# Side-chain swaps in a minibinder against an Arsenophonus type III secretion protein

The target was a type III secretion protein from Arsenophonus, or possibly one domain of it: MKNQFSDSEQVIIKKLFRLRKQREISFQSQRQRVQREQQALQATITELEQKRMKFWHDLATPSLPNETISRDQLALFKQSMREVYLAERALKERIDQLRETIVGLESQKEQLAKQRLVMIKNQEKLKEVMND

The starting design was a minibinder of 80 residues: MTEEEKEEIREEIKNLKKYLKEQKKYRKALKEIVEAFKKRGELSEEDAEMITDFVQRFKNFLEEVEEKIESLKEKLAEAS

Folding the sequences together gives this model.
Amino acid sequence: MKNQFSDSEQVIIKKLFRLRKQREISFQSQRQRVQREQQALQATITELEQKRMKFWHDLATPSLPNETISRDQLALFKQSMREVYLAERALKERIDQLRETIVGLESQKEQLAKQRLVMIKNQEKLKEVMND
Amino acid sequence: MTEEEKEEIREEIKNLKKYLKEQKKYRKALKEIVEAFKKRGELSEEDAEMITDFVQRFKNFLEEVEEKIESLKEKLAEAS
Repeated sequence: MKNQFSDSEQVIIKKLFRLRKQREISFQSQRQRVQREQQALQATITELEQKRMKFWHDLATPSLPNETISRDQLALFKQSMREVYLAERALKERIDQLRETIVGLESQKEQLAKQRLVMIKNQEKLKEVMND
Repeated sequence: MTEEEKEEIREEIKNLKKYLKEQKKYRKALKEIVEAFKKRGELSEEDAEMITDFVQRFKNFLEEVEEKIESLKEKLAEAS
């Protein structure tokens, strides 16, 4: 099917189409990069959760507290409790920060998907103008 | 979801239940010993508060593990 545009007008329209196609591809590539970043953060969260479980386990594993423990053993256990408490809290705060970051990245992915869709719709409008 | 992915989730649930059972036993023993030292007057008020808070945080962490187990069970049910 023939369009009704001059040669110079056809060049401009084709350039606009290529620019919008390039932006579409760029938005998709950026979305894929954000998705890989999310996956890396989720893997880090999994590792930190396993460390939290290990901290609590290590408190219990050397011995179970019982009525026969000495005052020296109680003092050592209190020191261990303080260490586990501080370390476990730090891990939980880090995990919460990473989860907040993941929520932000999900919002970025949604925005990039919307921007890509706009570029696709604009390309279809250019095809309609050229009667393509 | 694949059958391999479902089996991985079942194994994770099994491991978490085993961990939870062992840690609940330890928390109960810890609580009993702390109460015994409190009754004997062998803990300062500051130490008793610290240890009481620690035992409560341990309980809260174990509740998080229980919630994780329930979340995994729901994931399996949705896939069936």

The site spanned two helical stretches of the target and the loop between them. One stretch supplied R52, M53 and W56, the loop ran through L59, P65 and I69, and the other stretch carried L74, F77, K78, M81 and Y85. The binder met this largely hydrophobic surface with two helices of its own.

All structures and effects on binding described here were computed, and none was measured. Each mutant was made by swapping binder residues in the running best, the top design up to that point.

1. F37Y changed a phenylalanine in the binder's first helix that lay against target I69 and L74. The swap was predicted to be advantageous, and the mutant became the running best. Y37 kept only the I69 contact, but binder L43 picked up target L74, while binder R40 and E42 gained hydrogen bonds to the target loop. The benefit may have come from these neighbors settling differently.

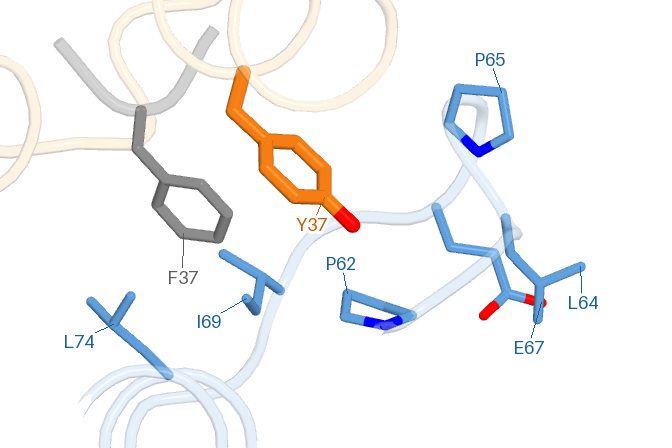
F37Y is shown near target I69 and L74, with the old side chain in gray, the new one in orange and target residues in blue. Throughout, dashed lines are the polar contacts of just the one model drawn; some don't hold up in repeat predictions, and the text doesn't count them.

2. Y26K replaced a first-helix tyrosine that rested on target L59 and hydrogen-bonded to its backbone. Computed binding stayed about level, and the swap was not kept. The lysine still met L59 and bonded to the backbone of target W56, H57 and L59, which plausibly compensated for losing the ring.

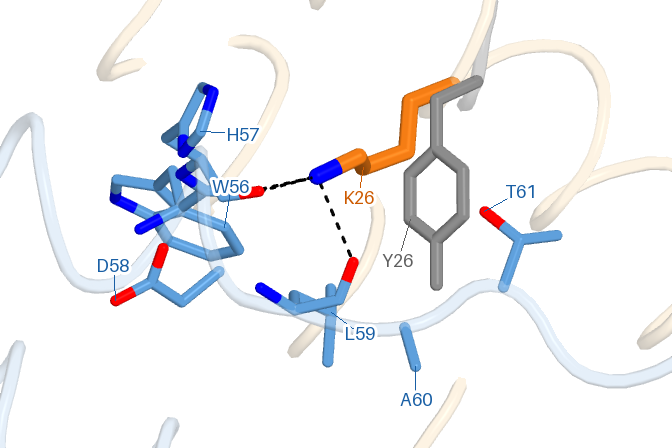
Y26K is shown beside target W56, H57 and L59.

3. L16F+R57V+F61I+E64D involved both binder helices. In the first, L16 touched target M53; in the second, R57 bonded to target Y85, F61 covered target R52, M53 and W56, and E64 formed a salt bridge with R52. The calculation strongly disfavored this mutant. It yielded no reliable binding arrangement, and the loss could not be assigned to any one swap.

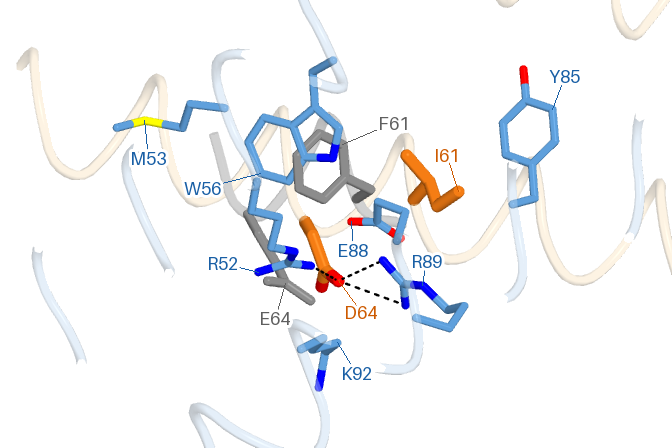
F61I and E64D are shown with target R52, M53 and W56.

4. Q23L+R40T+F61Y+E64Y altered the binder's F61 and E64 again, along with Q23, which grazed target W56 and H57, and R40, which bonded to the backbone of target P65 and E67. The set was expected to reduce affinity sharply and was dropped. The complex was too uncertain to read contacts from, though tyrosine at binder position 64 could not have preserved the salt bridge.

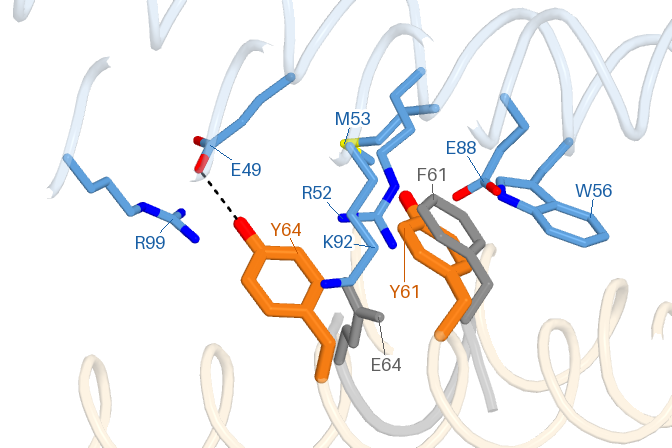
F61Y and E64Y appear near target E49, R52, M53 and W56.

5. Q23F put an aromatic ring in the first helix, where glutamine had only brushed target W56 and H57. Computed binding went down, so Q23 stayed. The ring reached target M53, W56, H57 and A60, but the binder shifted, and its Y19 lost a hydrogen bond to the M53 backbone while its L16 left M53. Making room for the ring seemingly cost more than the new contacts returned.

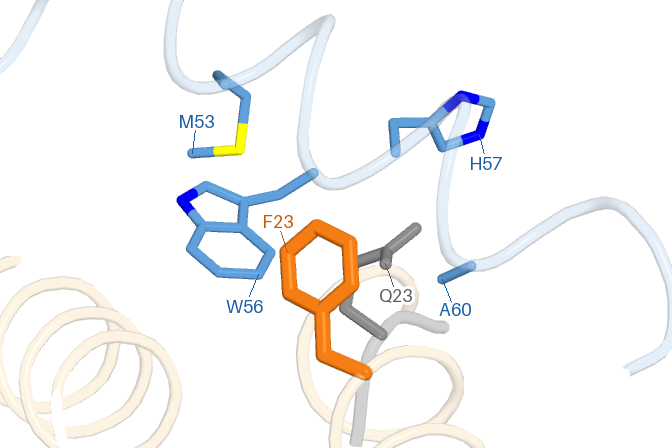
Q23F is shown among target M53, W56, H57 and A60.

6. Y19I+D47S+M50F+F61L touched both ends of the interface. Binder Y19 and F61 had shared target M53, while binder D47 and M50 lay against target K78, D47 through a salt bridge. The combination was predicted to be severely damaging and was discarded. With no dependable placement of the binder, the cause remained open.

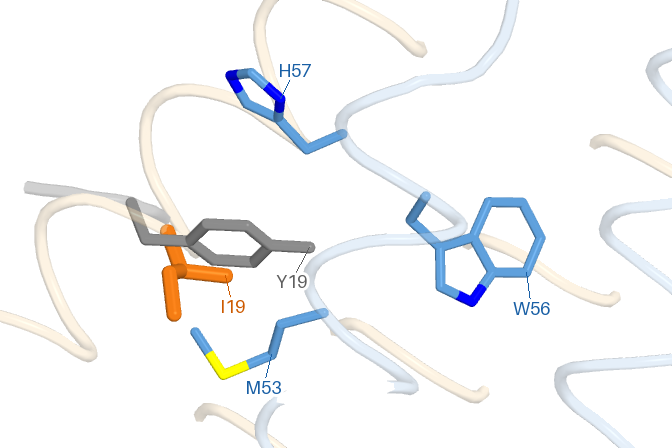
Y19I is overlaid on the earlier design's pose, beside target M53, W56 and H57.

7. F61L alone changed the second-helix ring that spanned target R52, M53 and W56. Computed binding fell steeply, and F61 was retained. Of those partners, leucine reached only W56, suggesting that the broad phenyl ring was needed to cover the patch. This swap could have accounted for much of the previous mutant's loss.

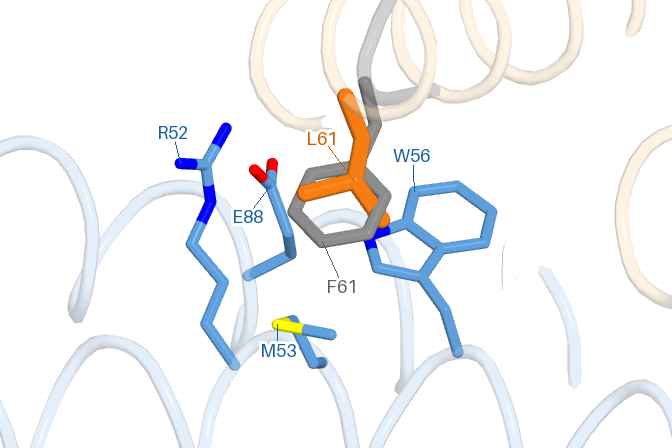
F61L is shown facing target R52, M53 and W56.

8. I51Q placed a polar side chain where a second-helix isoleucine contacted target F77 and M81. The calculation favored it, making this the running best. Q51 touched only M81. Elsewhere, binder Y19 gained target H57 and binder Y26 and L30 gained target L64, while some other contacts disappeared. These exchanges did not clearly explain the improvement.

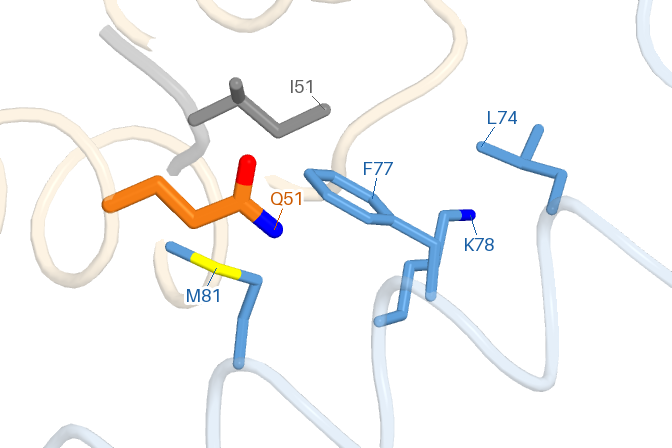
I51Q appears with target F77, K78 and M81.

9. R40M+Q51H+R57E+F61D replaced the binder's partners for, respectively, the target's E67 backbone, M81, E88 and R89, and the patch around W56. A large drop in affinity was predicted, and the running best stood. No trustworthy complex emerged. An acid facing target E88 and another replacing the binder's F61 ring were both plausible liabilities, but neither was tested alone.

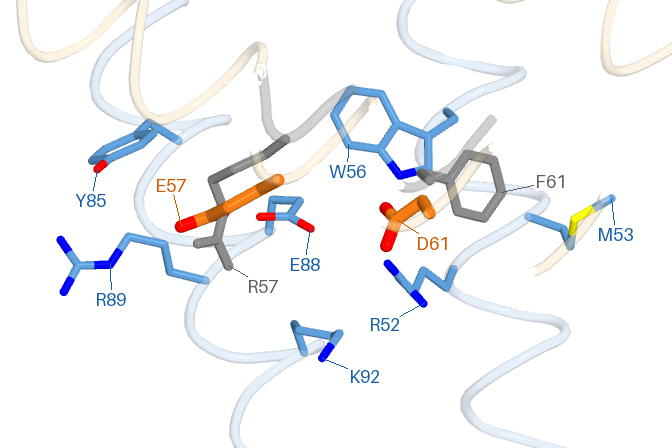
R57E and F61D are overlaid on the earlier design's pose, near target R52, W56, E88 and R89.

10. Y26K+E32K+I33T+D47E combined three first-helix swaps with one in the second. Binder Y26 had contacted target L59, A60 and L64, E32 had no regular partner, I33 touched target N66, and D47 now paired with target R82. The mutant was expected to enhance affinity, and all four swaps entered the running best. K26 bonded to the backbone of target W56, H57 and L59, while K32 stayed free. T33 met target P62 and F77 and bonded to the S63 backbone, and the longer E47 formed salt bridges with both target K78 and R82. The added polar contacts probably helped, but no single swap could be credited, and Y26K alone had been neutral earlier.

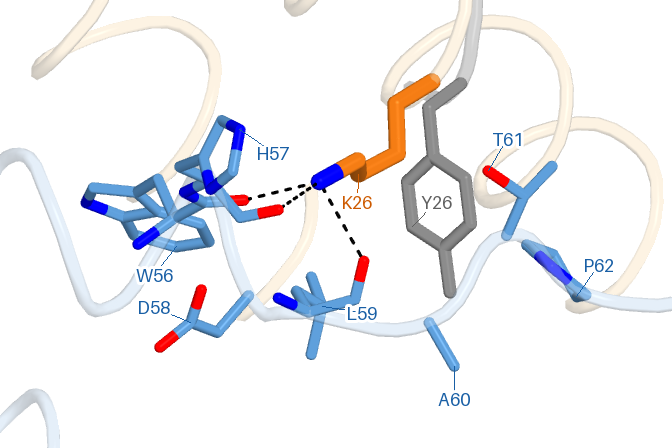
Y26K is shown with target W56, H57, L59 and P62.

11. E42L changed a residue in the binder's loop that touched target L74 and used its backbone to hydrogen-bond to target K78. The swap was predicted to be tolerated, without a gain, and was left out. Leucine kept both interactions, so neither appeared to need the charge.

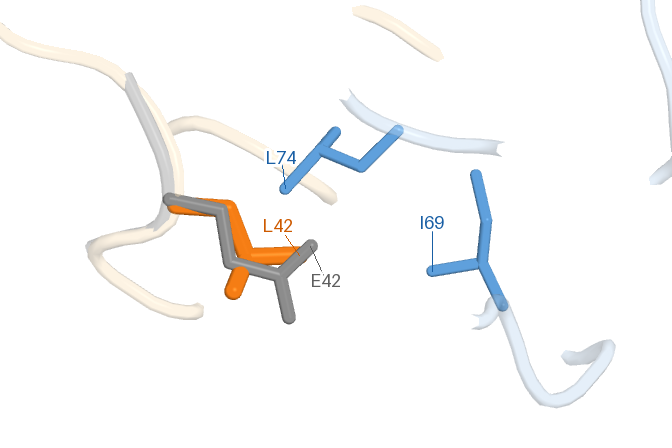
E42L is shown next to target I69 and L74.

12. R40Y+F54W+F61N+E64G enlarged binder F54, which nestled among target F55, W56, L59, M81, V84, Y85 and E88. It also replaced binder R40, then bonded to the target's P65 backbone, and the F61 and E64 pair beside target R52. The calculation heavily disfavored the set, which was rejected. The binder could not be placed with confidence. Losing its F61 ring may have been enough, so the effect of tryptophan itself was unresolved.

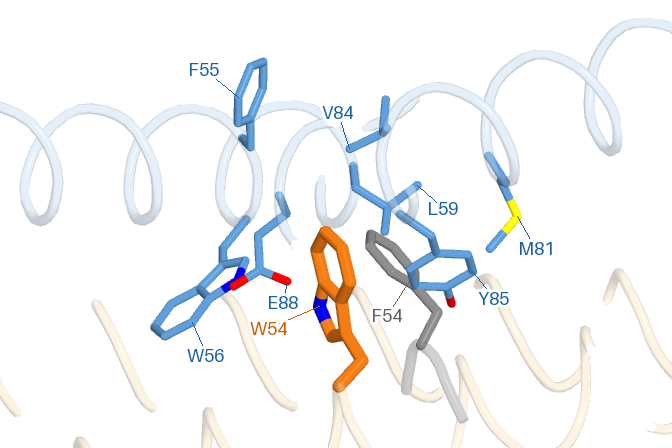
F54W appears among target W56, L59, M81, V84 and Y85.

13. R57H shortened a second-helix arginine that lay along target Y85 and formed a salt bridge with target E88, close to the like-charged R89. It was expected to reduce affinity and was not adopted. Histidine touched target W56 and Y85 and hydrogen-bonded to E88, but the salt bridge went, as did binder D53's bond to Y85 and some of binder F54's contacts. Those losses apparently outweighed any relief from repulsion.

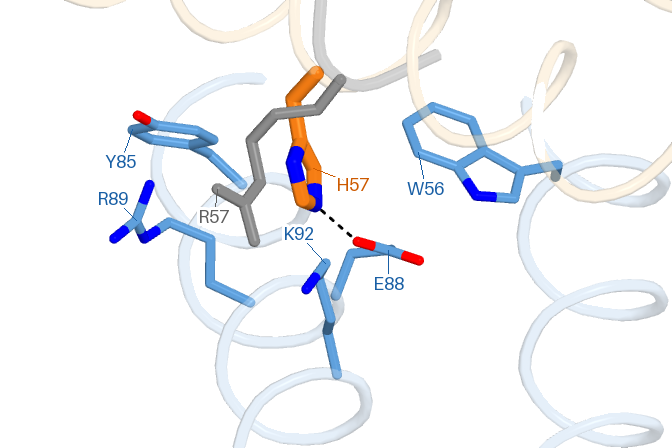
R57H is shown with target W56, Y85, E88 and R89.

14. K38I altered a first-helix lysine that had no lasting contact with the target. Computed binding was essentially unchanged, as was the running best. Isoleucine found no partner either, consistent with a position outside the interface.

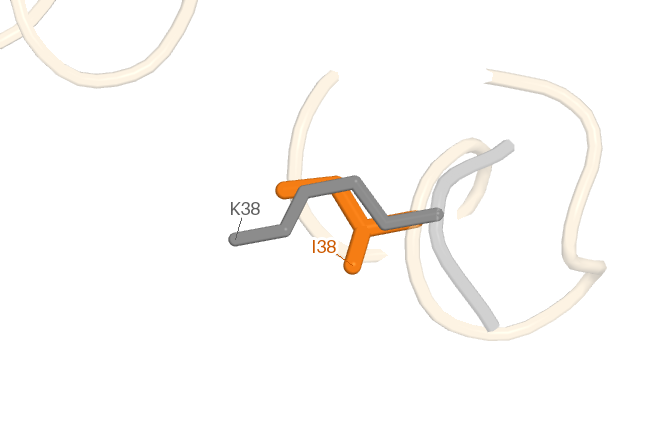
K38I is shown with no target residue near enough to draw.

15. L30M replaced a first-helix leucine that contacted target P62 and M81. The calculation had no real preference, so leucine remained. Methionine kept P62 and traded M81 for target L59, probably an even exchange of hydrophobic contacts.

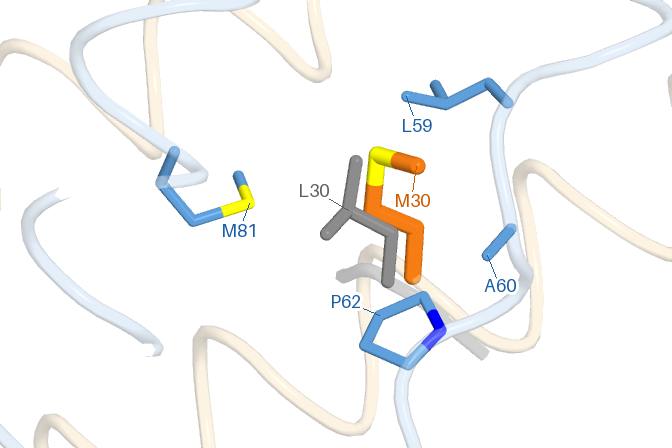
L30M appears beside target L59, P62 and M81.

16. K32Y introduced a ring at a first-helix position without a stable target partner. Predicted affinity held steady, and the swap was set aside. Tyrosine reached target L64, but this contact at the edge of the site seemed to add little.

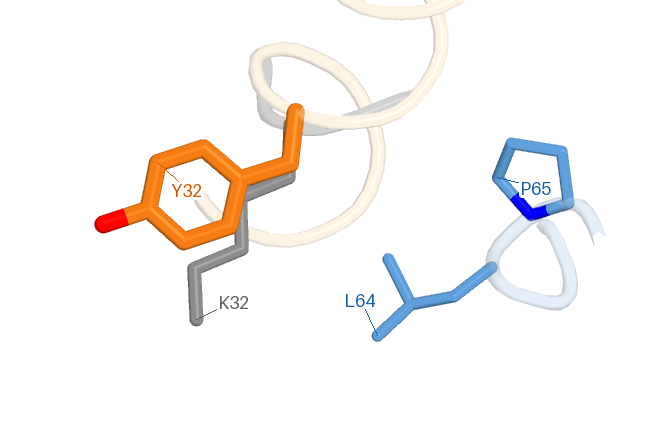
K32Y is shown near target L64 and P65.

17. R40A trimmed the first-helix arginine that hydrogen-bonded to the backbone of target P65. It was predicted to be tolerated, though it did not displace the running best. Alanine made no consistent contact, implying that the hydrogen bond contributed little overall.

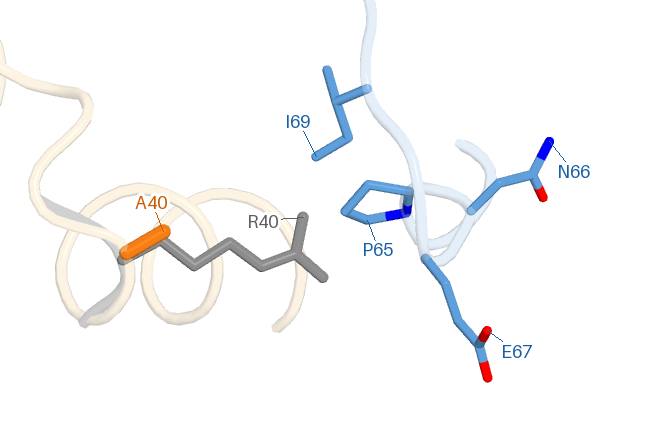
R40A is shown by target P65, N66 and E67.

18. R40V put a branched hydrophobic residue in place of that same partner of target P65. Computed binding again hardly moved, and arginine stayed. Valine only skimmed P65, supporting the view that little depended on this side chain.

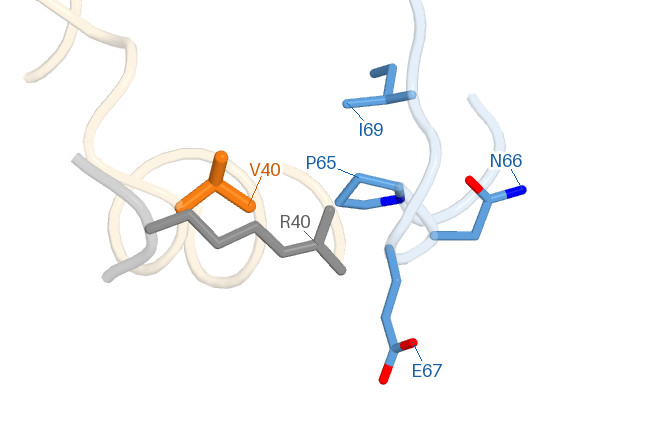
R40V is shown by target P65, E67 and I69.

19. K26M+E47Q+F54Y+E64D changed the binder lysine that bonded to the target backbone, the glutamate paired with target K78 and R82, the central phenylalanine, and the glutamate paired with target R52. The mutant was predicted to be highly damaging and was not kept. The binder shifted: M26 touched target A60 without the backbone bonds, Q47 lost both salt bridges, and Y54 no longer reached target F55, V84 or E88. D64 still paired with R52. Lost polar contacts and a poorly accommodated hydroxyl may each have contributed.

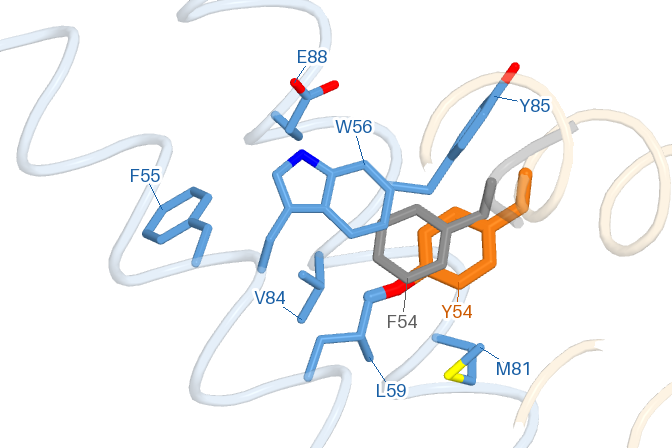
F54Y appears among target F55, W56, L59, M81, V84 and Y85.

The best design overall was mutant 10, which carried Y26K+E32K+I33T+F37Y+D47E+I51Q and was predicted to bind far better than the start: MTEEEKEEIREEIKNLKKYLKEQKKKRKALKKTVEAYKKRGELSEEEAEMQTDFVQRFKNFLEEVEEKIESLKEKLAEAS

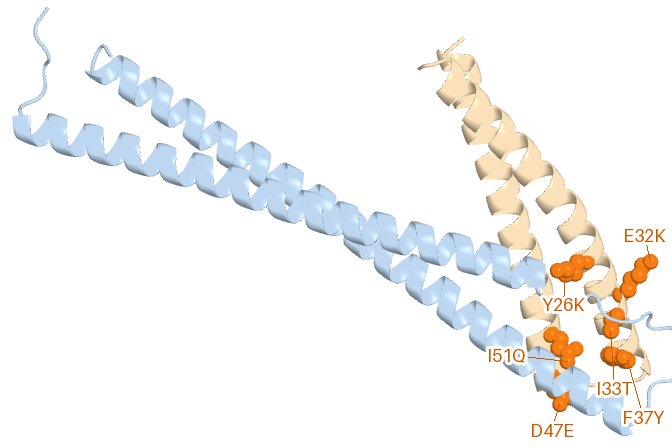
The final complex is shown with the target in pale blue, the binder in pale orange and the side chains that differ from the start as orange spheres.

For this target, the predictions favored an aromatic core on the binder's second helix. Phenylalanine at 61, covering target R52, M53 and W56, had the clearest support, since every mutant that replaced it fared far worse. Binder F54 bridged the target's helical stretches, although it was never changed alone. Around this core, arginine at 57, opposite target E88, was preferred to histidine, and glutamine at 51 to isoleucine. The best design also set glutamates at 47 and 64 against the target's K78, R82 and R52, a pattern tested only in combinations.

On the binder's first helix, the predictions favored tyrosine at 37, while Y19, K26 and T33 offered hydrogen bonds to the target backbone. Binder positions 30, 32, 38, 40 and 42 accepted the single swaps tried, as did 26. The changes to avoid, by these calculations, were losing the ring at 61, giving up the salt bridge at 57, and adding a bulky ring at 23, where extra contacts came with a shifted binder and weaker predicted binding.